# Nanobody substitutions on a helical face of ribosomal protein uS2c

The nanobody covers a largely helical surface on which lysines and acidic residues border hydrophobic patches. This surface belongs to the target, small ribosomal subunit protein uS2c (rps2) from Bigelowiella natans. All structures and effects on binding are computed, and none has been tested experimentally.

Target sequence: MNFELKNFNTIRINKNQTILIKTTNLENSSKEDTYQFILKMLKAGVHFGHKIKKWNPKMSPFIYQKLQGIHIIDIIQSYTYLKKACKLVYSKSLTDNYNTFLFVGTKKQSPIPNSIFYHASRCNSFYINNKWLSGMLTNWENTTRSINTLKYLKVYQKTNMFSKLSMKTHSIIDKKKNRLEKYFGGIQNMTSLPSTVILVGQHNEITASKECRKLGINNITILDTDCNPEFVDLFIPANDDSSSSLNLILGELQVAINIGRQKFCENLKTWKNSSSILKQI

Starting nanobody: EVQLVESGGGLVQPGGSLRLSCAASGFTFSDEYMAWYRQAPGKGRELVAGIYSDDSTSYADSVKGRFTISRDNAKNTLYLQMNSLRPEDTAVYYCARDDYTWGSYRYTDHWGQGTLVTVSS

Predicted starting complex, target first:
Amino acid sequence: MNFELKNFNTIRINKNQTILIKTTNLENSSKEDTYQFILKMLKAGVHFGHKIKKWNPKMSPFIYQKLQGIHIIDIIQSYTYLKKACKLVYSKSLTDNYNTFLFVGTKKQSPIPNSIFYHASRCNSFYINNKWLSGMLTNWENTTRSINTLKYLKVYQKTNMFSKLSMKTHSIIDKKKNRLEKYFGGIQNMTSLPSTVILVGQHNEITASKECRKLGINNITILDTDCNPEFVDLFIPANDDSSSSLNLILGELQVAINIGRQKFCENLKTWKNSSSILKQI
Amino acid sequence: EVQLVESGGGLVQPGGSLRLSCAASGFTFSDEYMAWYRQAPGKGRELVAGIYSDDSTSYADSVKGRFTISRDNAKNTLYLQMNSLRPEDTAVYYCARDDYTWGSYRYTDHWGQGTLVTVSS
């Protein structure tokens, strides 16, 4: 797809990543840019909530109207909160710390697990998309042990000693490795706790939300009309059921993270090359 | 239009304290990511501390526990409290605003002129 974004050049970082670099010389009308993006959100179905009976009254300020038995989310507020979330993740990505972001979404028979994997992978971030195990963050020592066991088994399966074991023992070790890969594969390269968790499907991820609050970890959540905004540090009122809505929202967060990481890398190069500035000291 | 003016630098003995200030104008201060950077002799610029729009903070490992970033939204002023200063903290300190214009995928940097901190016995 050819991007037609005003004032941008497209730069490819690797086969799987493309980043848009802003040229500095033009400011288009912000009203027109806003309108076009809201139209894109409407086409993606960001504004379609759940059935009226399933709503949480605390989401009332974010509901525009009722239509055909479904609440319609206020798209202007969706835009405003997405803007705030993108600015926040951009600023938090101005670092060389890979452990900053963890994407969480495990709801089975929904587009959430695949969308979480897709977007976290494309911004070099970590993810949990199968099942949140209680204590994954609050009991980090135990989580680290499980990660280390997974890494050990992956190496062990390639050794000569493993090839000499019985087929029954092969199967037992394979099953253990596959179980650990299922739950911990998305965080196997994490070396410390994340500072920010991006969470989709609040009802399925209550335990993850509570762990973030206990540890003081920022929680950014996509909230549909049946969710509780009081459990969240920053939220985006939006449709969390459709693939097009999730991919638009997570895609914007992905791009913001990548741009911030690229800017940090460019700043490092500039700073190394300007050592002569310090003559004045 | 955006202006960032640092103050509070000077000469201090090891173990001493300084408080840097950055007066900001030309933008909505409370909604912004603000940061302190420093550049020491023979080194590149280093991110020292940041304060995010949600008021969370981050620190470089070399300054954790000794430095505190804060802001006063009523005065549009960013602060860096520096305690237990060491000679290796000697640097020019810069106040910075880094803004991301979502939707247009633009960013802009705004930097102060810097304030010199010298830690020597």

Numbering is sequential along each chain and follows no antibody scheme. Substitutions are always in the binder, and each step is compared with the running best.

## Step 1: D109Q

In CDR3, D109 forms a salt bridge with target K263. The glutamine variant ranks far lower and is discarded. Q109 still touches the lysine, but the binder shifts, separating its D98 from target Y90 and breaking its D99 bridge to target K87. The charge at 109 probably anchors the loop.

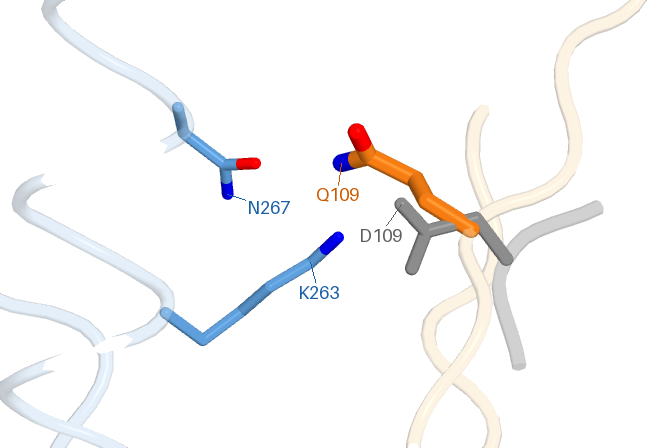
D109Q is shown near target K263 and N267, with the old side chain gray, the new orange and target residues blue. Only one of the repeated predictions is pictured each time, with dashes for its possible hydrogen bonds; only those that persist from model to model count as bonds in the text.

## Step 2: E32N+T108E

CDR1 residue E32 pairs with target K87, while T108 has no stable partner. The rank is essentially unchanged, so the starting design stays. N32 only grazes the lysine and E108 makes no lasting contact, suggesting that this salt bridge is dispensable.

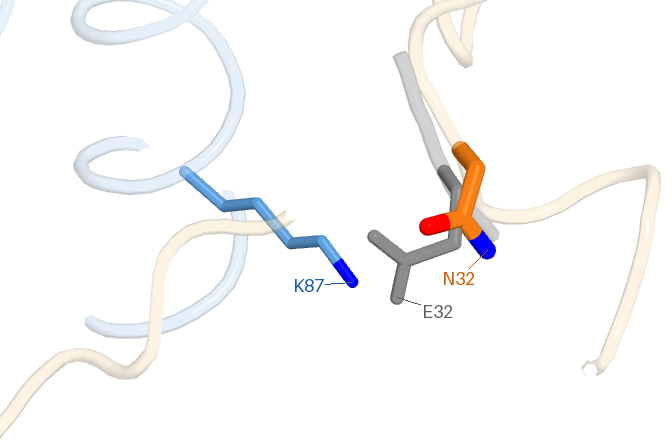
E32N is shown beside target K87.

## Step 3: E32T

Threonine replaces the glutamate bridged to target K87. This design is a better predicted binder and becomes the running best. T32 holds no target residue, but the binder's Y100 backbone gains a hydrogen bond to that lysine, which may now be freer to engage CDR3.

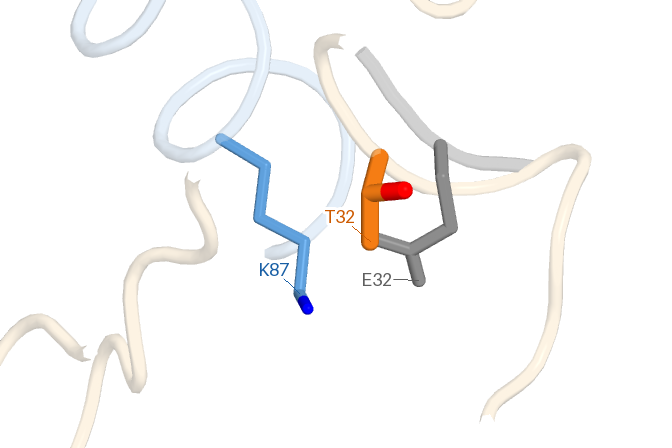
E32T is shown beside target K87.

## Step 4: T32N+R97A

Neither T32 nor R97 consistently touches the target. The variant ranks lower and is dropped. N32 brushes target K87, which loses its bonds to binder D99 and Y100. R97 may support the shape of CDR3, although its effect is not isolated.

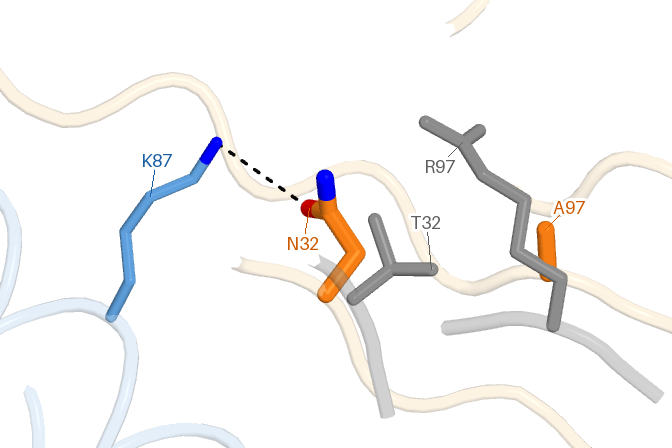
T32N+R97A is shown with target K87.

## Step 5: T32D

Aspartate replaces T32, which has no regular target partner. The result is a poorer predicted binder, and threonine stays. D32 restores a salt bridge to target K87 while the binder's Y100 backbone loses its bond there, consistent with competition for the lysine.

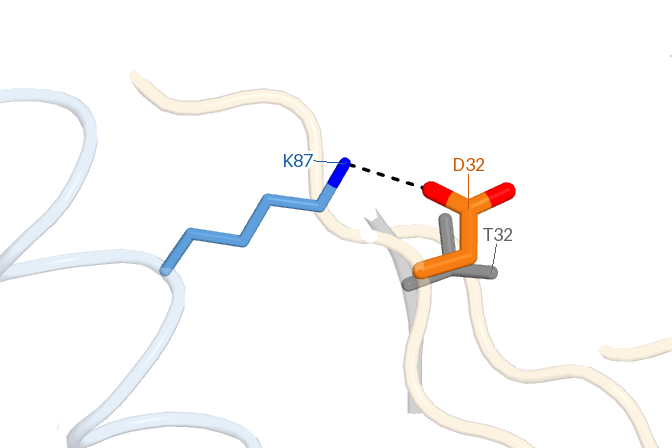
T32D is shown beside target K87.

## Step 6: T32N+S58H+T101E+Y105H

Of the residues replaced, only Y105 engages the target, hydrogen bonding to E252 and lying against it and V255. The combination ranks slightly higher and is carried forward. H105 keeps the hydrogen bond and valine contact, while N32 and E101 find no steady partner. Target T95 gains packing from binder H58 and a hydrogen bond from binder Y52. These may help, but no single substitution can be credited.

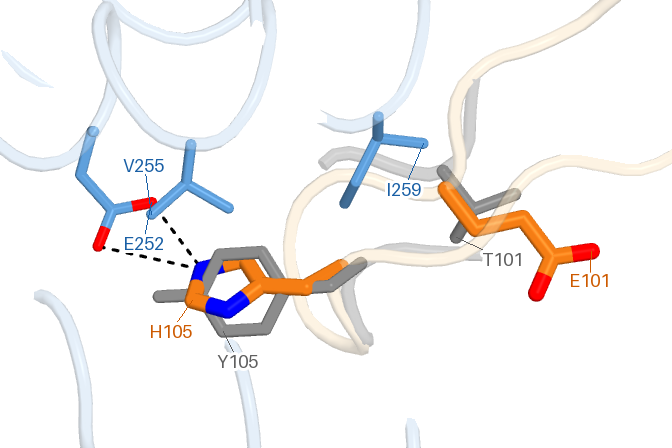
Y105H+T101E is shown with target E252, V255 and I259.

## Step 7: G50A+S53H+H58S

In CDR2, G50 lacks a stable contact, S53 grazes target L88 and H58 rests on target T95. The design ranks lower and is set aside. H53 packs against target K84, K87 and L88, but binder H58's packing and Y52's bond to target T95 disappear, as does a salt bridge from binder D54 to target K92. These losses may outweigh the added packing.

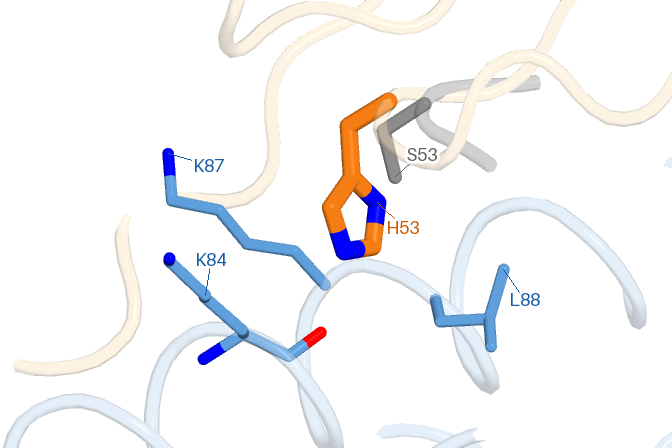
S53H is shown with target K84, K87 and L88.

## Step 8: H105Y+Y107R

H105 contacts target E252 and V255, while Y107 lies against target Y90, I259 and K263 and hydrogen bonds to E266. Predicted binding is similar, and neither substitution is kept. Y105 adds packing on target E252. R107 retains the tyrosine's packing and forms a salt bridge with target E266, perhaps offset by repulsion from nearby K263.

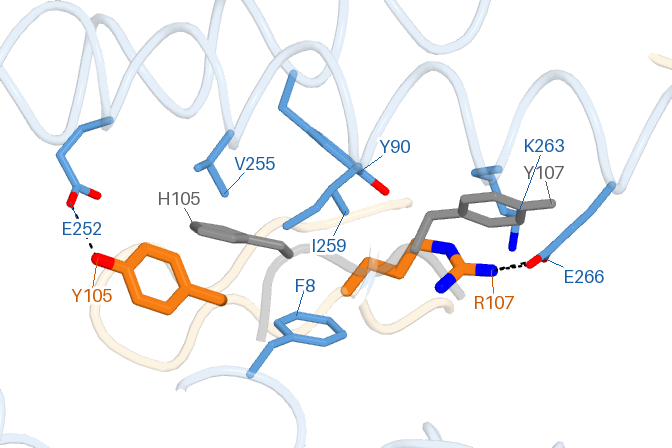
H105Y+Y107R is shown with target Y90, E252, K263, E266 and their neighbors.

## Step 9: Y52E

Y52 covers target S91 and K92 and hydrogen bonds to T95. The variant ranks about level, so tyrosine remains. E52 instead touches target L88 and bonds to S91, while binder D54 loses its salt bridge. New framework contacts in the shifted pose may compensate.

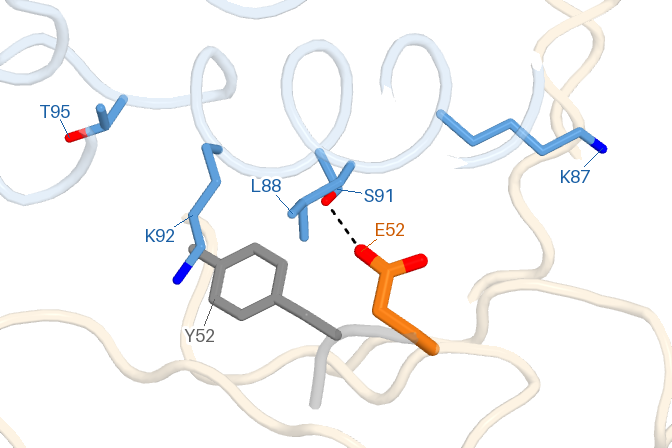
Y52E is shown with target L88, S91, K92 and T95.

## Step 10: S104R

CDR3 residue S104 has no persistent target contact. Arginine leaves the rank much the same and is not adopted. It forms a salt bridge with target D33, possibly balanced by loss of the bond between the binder's Y100 backbone and target K87.

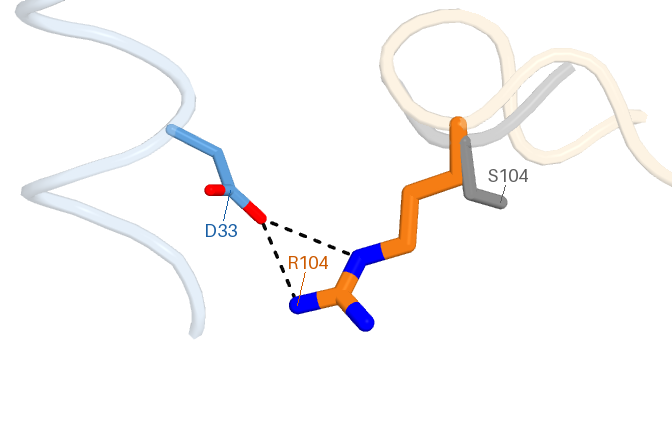
S104R is shown beside target D33.

## Step 11: S53N

S53 makes only glancing contact with target L88. Predicted binding hardly moves, and the running best stands. N53 packs on target K84 and L88 and bonds to the K84 backbone. In an apparently even trade, binder D54 and S56 lose their bonds to target K92.

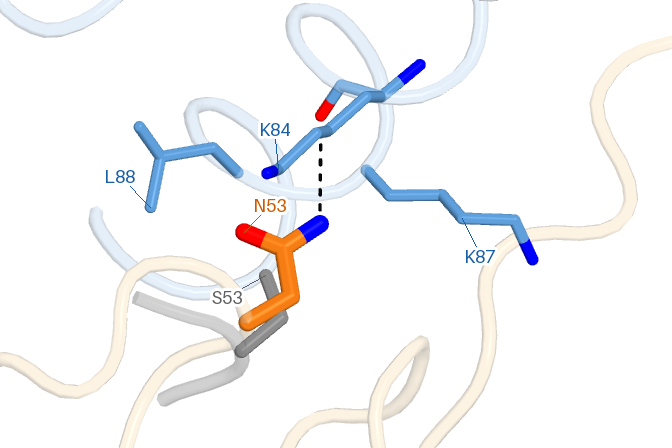
S53N is shown with target K84, K87 and L88.

## Step 12: S53N+S104R

Both serines change together: S53, which skims target L88, and S104, which lacks a partner. The pair ranks higher and becomes the running best. N53 bonds to the target K84 backbone and R104 pairs with target D33, this time without loss of the binder's Y100 backbone bond. Neither helps alone, so gripping separate edges of the site may steady the pose.

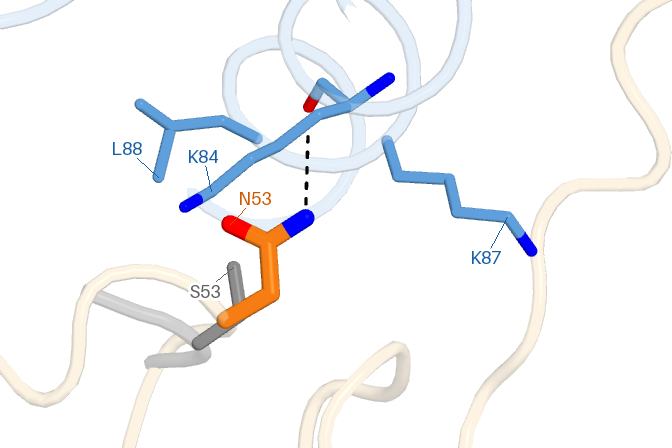
S53N is shown near target K84, K87 and L88.

## Step 13: G103L

G103, in CDR3, makes no sustained target contact. The leucine variant is a comparable predicted binder and is not retained. L103 reaches target D33, F37 and Y79, but binder Y33, L47 and Y52 lose contacts with target T95, which may cancel the gain.

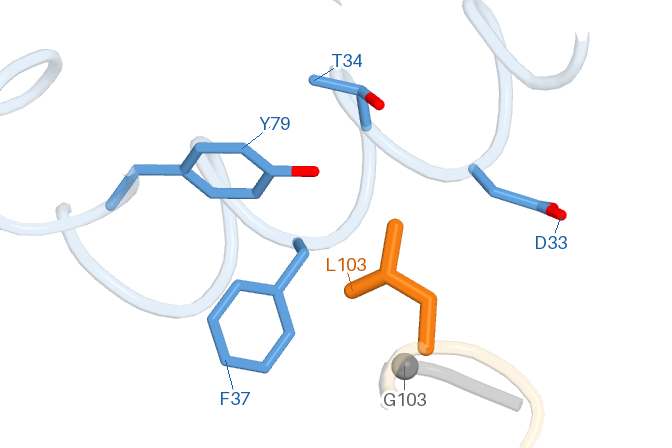
G103L is shown with target D33, T34, F37 and Y79.

## Step 14: D99E+G103L

D99 forms a salt bridge with target K87, whereas G103 has no partner. The rank shows little change, leaving the running best in place. L103 covers the same patch as before, and E99 loses the bridge. Since leucine alone fares similarly, that bridge seems nonessential here.

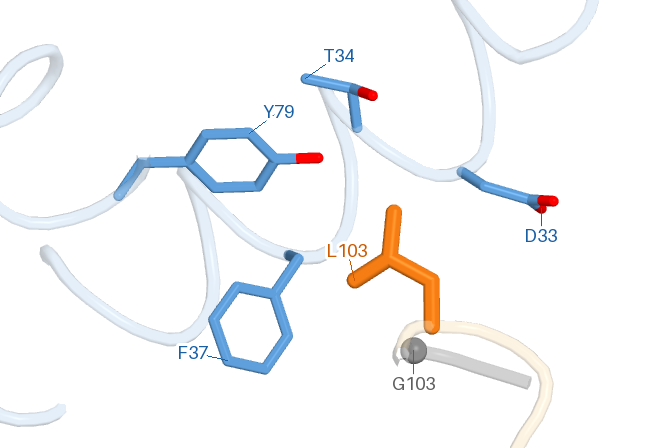
G103L is shown near target D33, T34, F37 and Y79.

## Step 15: Y100E

Y100 sits among target C86, K87, Y90, A256 and I259. With glutamate, the design is a far poorer predicted binder and is rejected. E100 retains contact only with target Y90, and the pose shifts. A charged, smaller side chain probably cannot replace the ring in this largely nonpolar pocket.

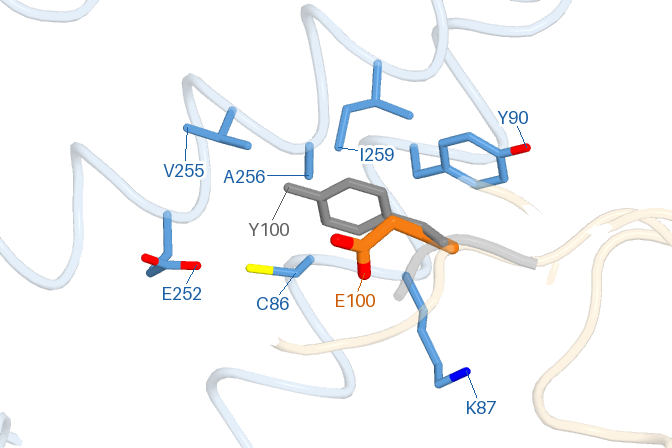
Y100E is shown with target C86, K87, Y90, A256 and I259.

## Step 16: S30D+G103L

Neither S30 in CDR1 nor G103 steadily engages the target. Together the substitutions rank slightly higher and are kept. L103 now touches target T34 as well as D33, F37 and Y79. D30 has no stable contact, so the contacts do not clearly explain why the pair outranks leucine alone.

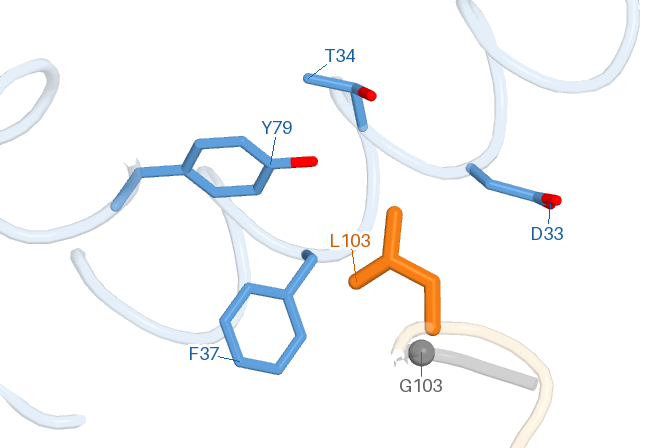
G103L is shown beside target D33, T34, F37 and Y79.

## Step 17: G50A+R104T

G50 has no steady partner, while R104 hydrogen bonds to target S29 and pairs with D33. This variant ranks slightly lower and is not kept. A50 just reaches target T95, and T104 only brushes target D33. Losing the arginine's polar bonds is a plausible cause, though G50A may contribute.

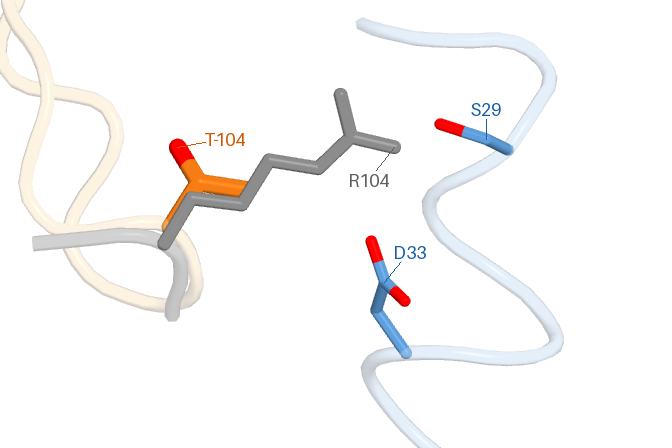
R104T is shown with target S29 and D33.

## The resulting design

The overall best comes from step 16. It carries S30D+E32N+S53N+S58H+T101E+G103L+S104R+Y105H, ranks far higher than the start and has a confidently predicted interface.

Final nanobody: EVQLVESGGGLVQPGGSLRLSCAASGFTFDDNYMAWYRQAPGKGRELVAGIYNDDSTHYADSVKGRFTISRDNAKNTLYLQMNSLRPEDTAVYYCARDDYEWLRHRYTDHWGQGTLVTVSS

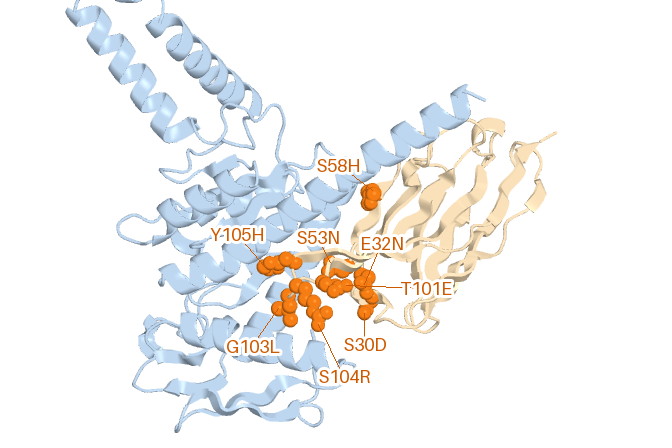
The final complex is shown with the target pale blue, the binder pale orange and side chains that differ from the start as orange spheres.

## What this target wants from a binder

The predictions favor an interface carried by CDR3. The clearest preferences are tyrosine at binder position 100, in the pocket between target Y90 and I259, and an acid at binder position 109, opposite target K263. Binder W102 lies against target F37, Y79 and L82, and binder D98 bonds to target Y90, although neither is varied.

At the edges, the models favor binder N53 and R104 together, reaching the target K84 backbone and D33. Leucine at 103 and histidine at 58 add packing, but accompany only slight gains, and only in combinations. Binder positions 52, 99, 105 and 107 appear more tolerant.

The predictions argue against burying an acid at 100, neutralizing 109, or placing an acid at 32, where it may divert target K87 from the CDR3 backbone. A new contact often brings no predicted benefit when existing ones are lost elsewhere.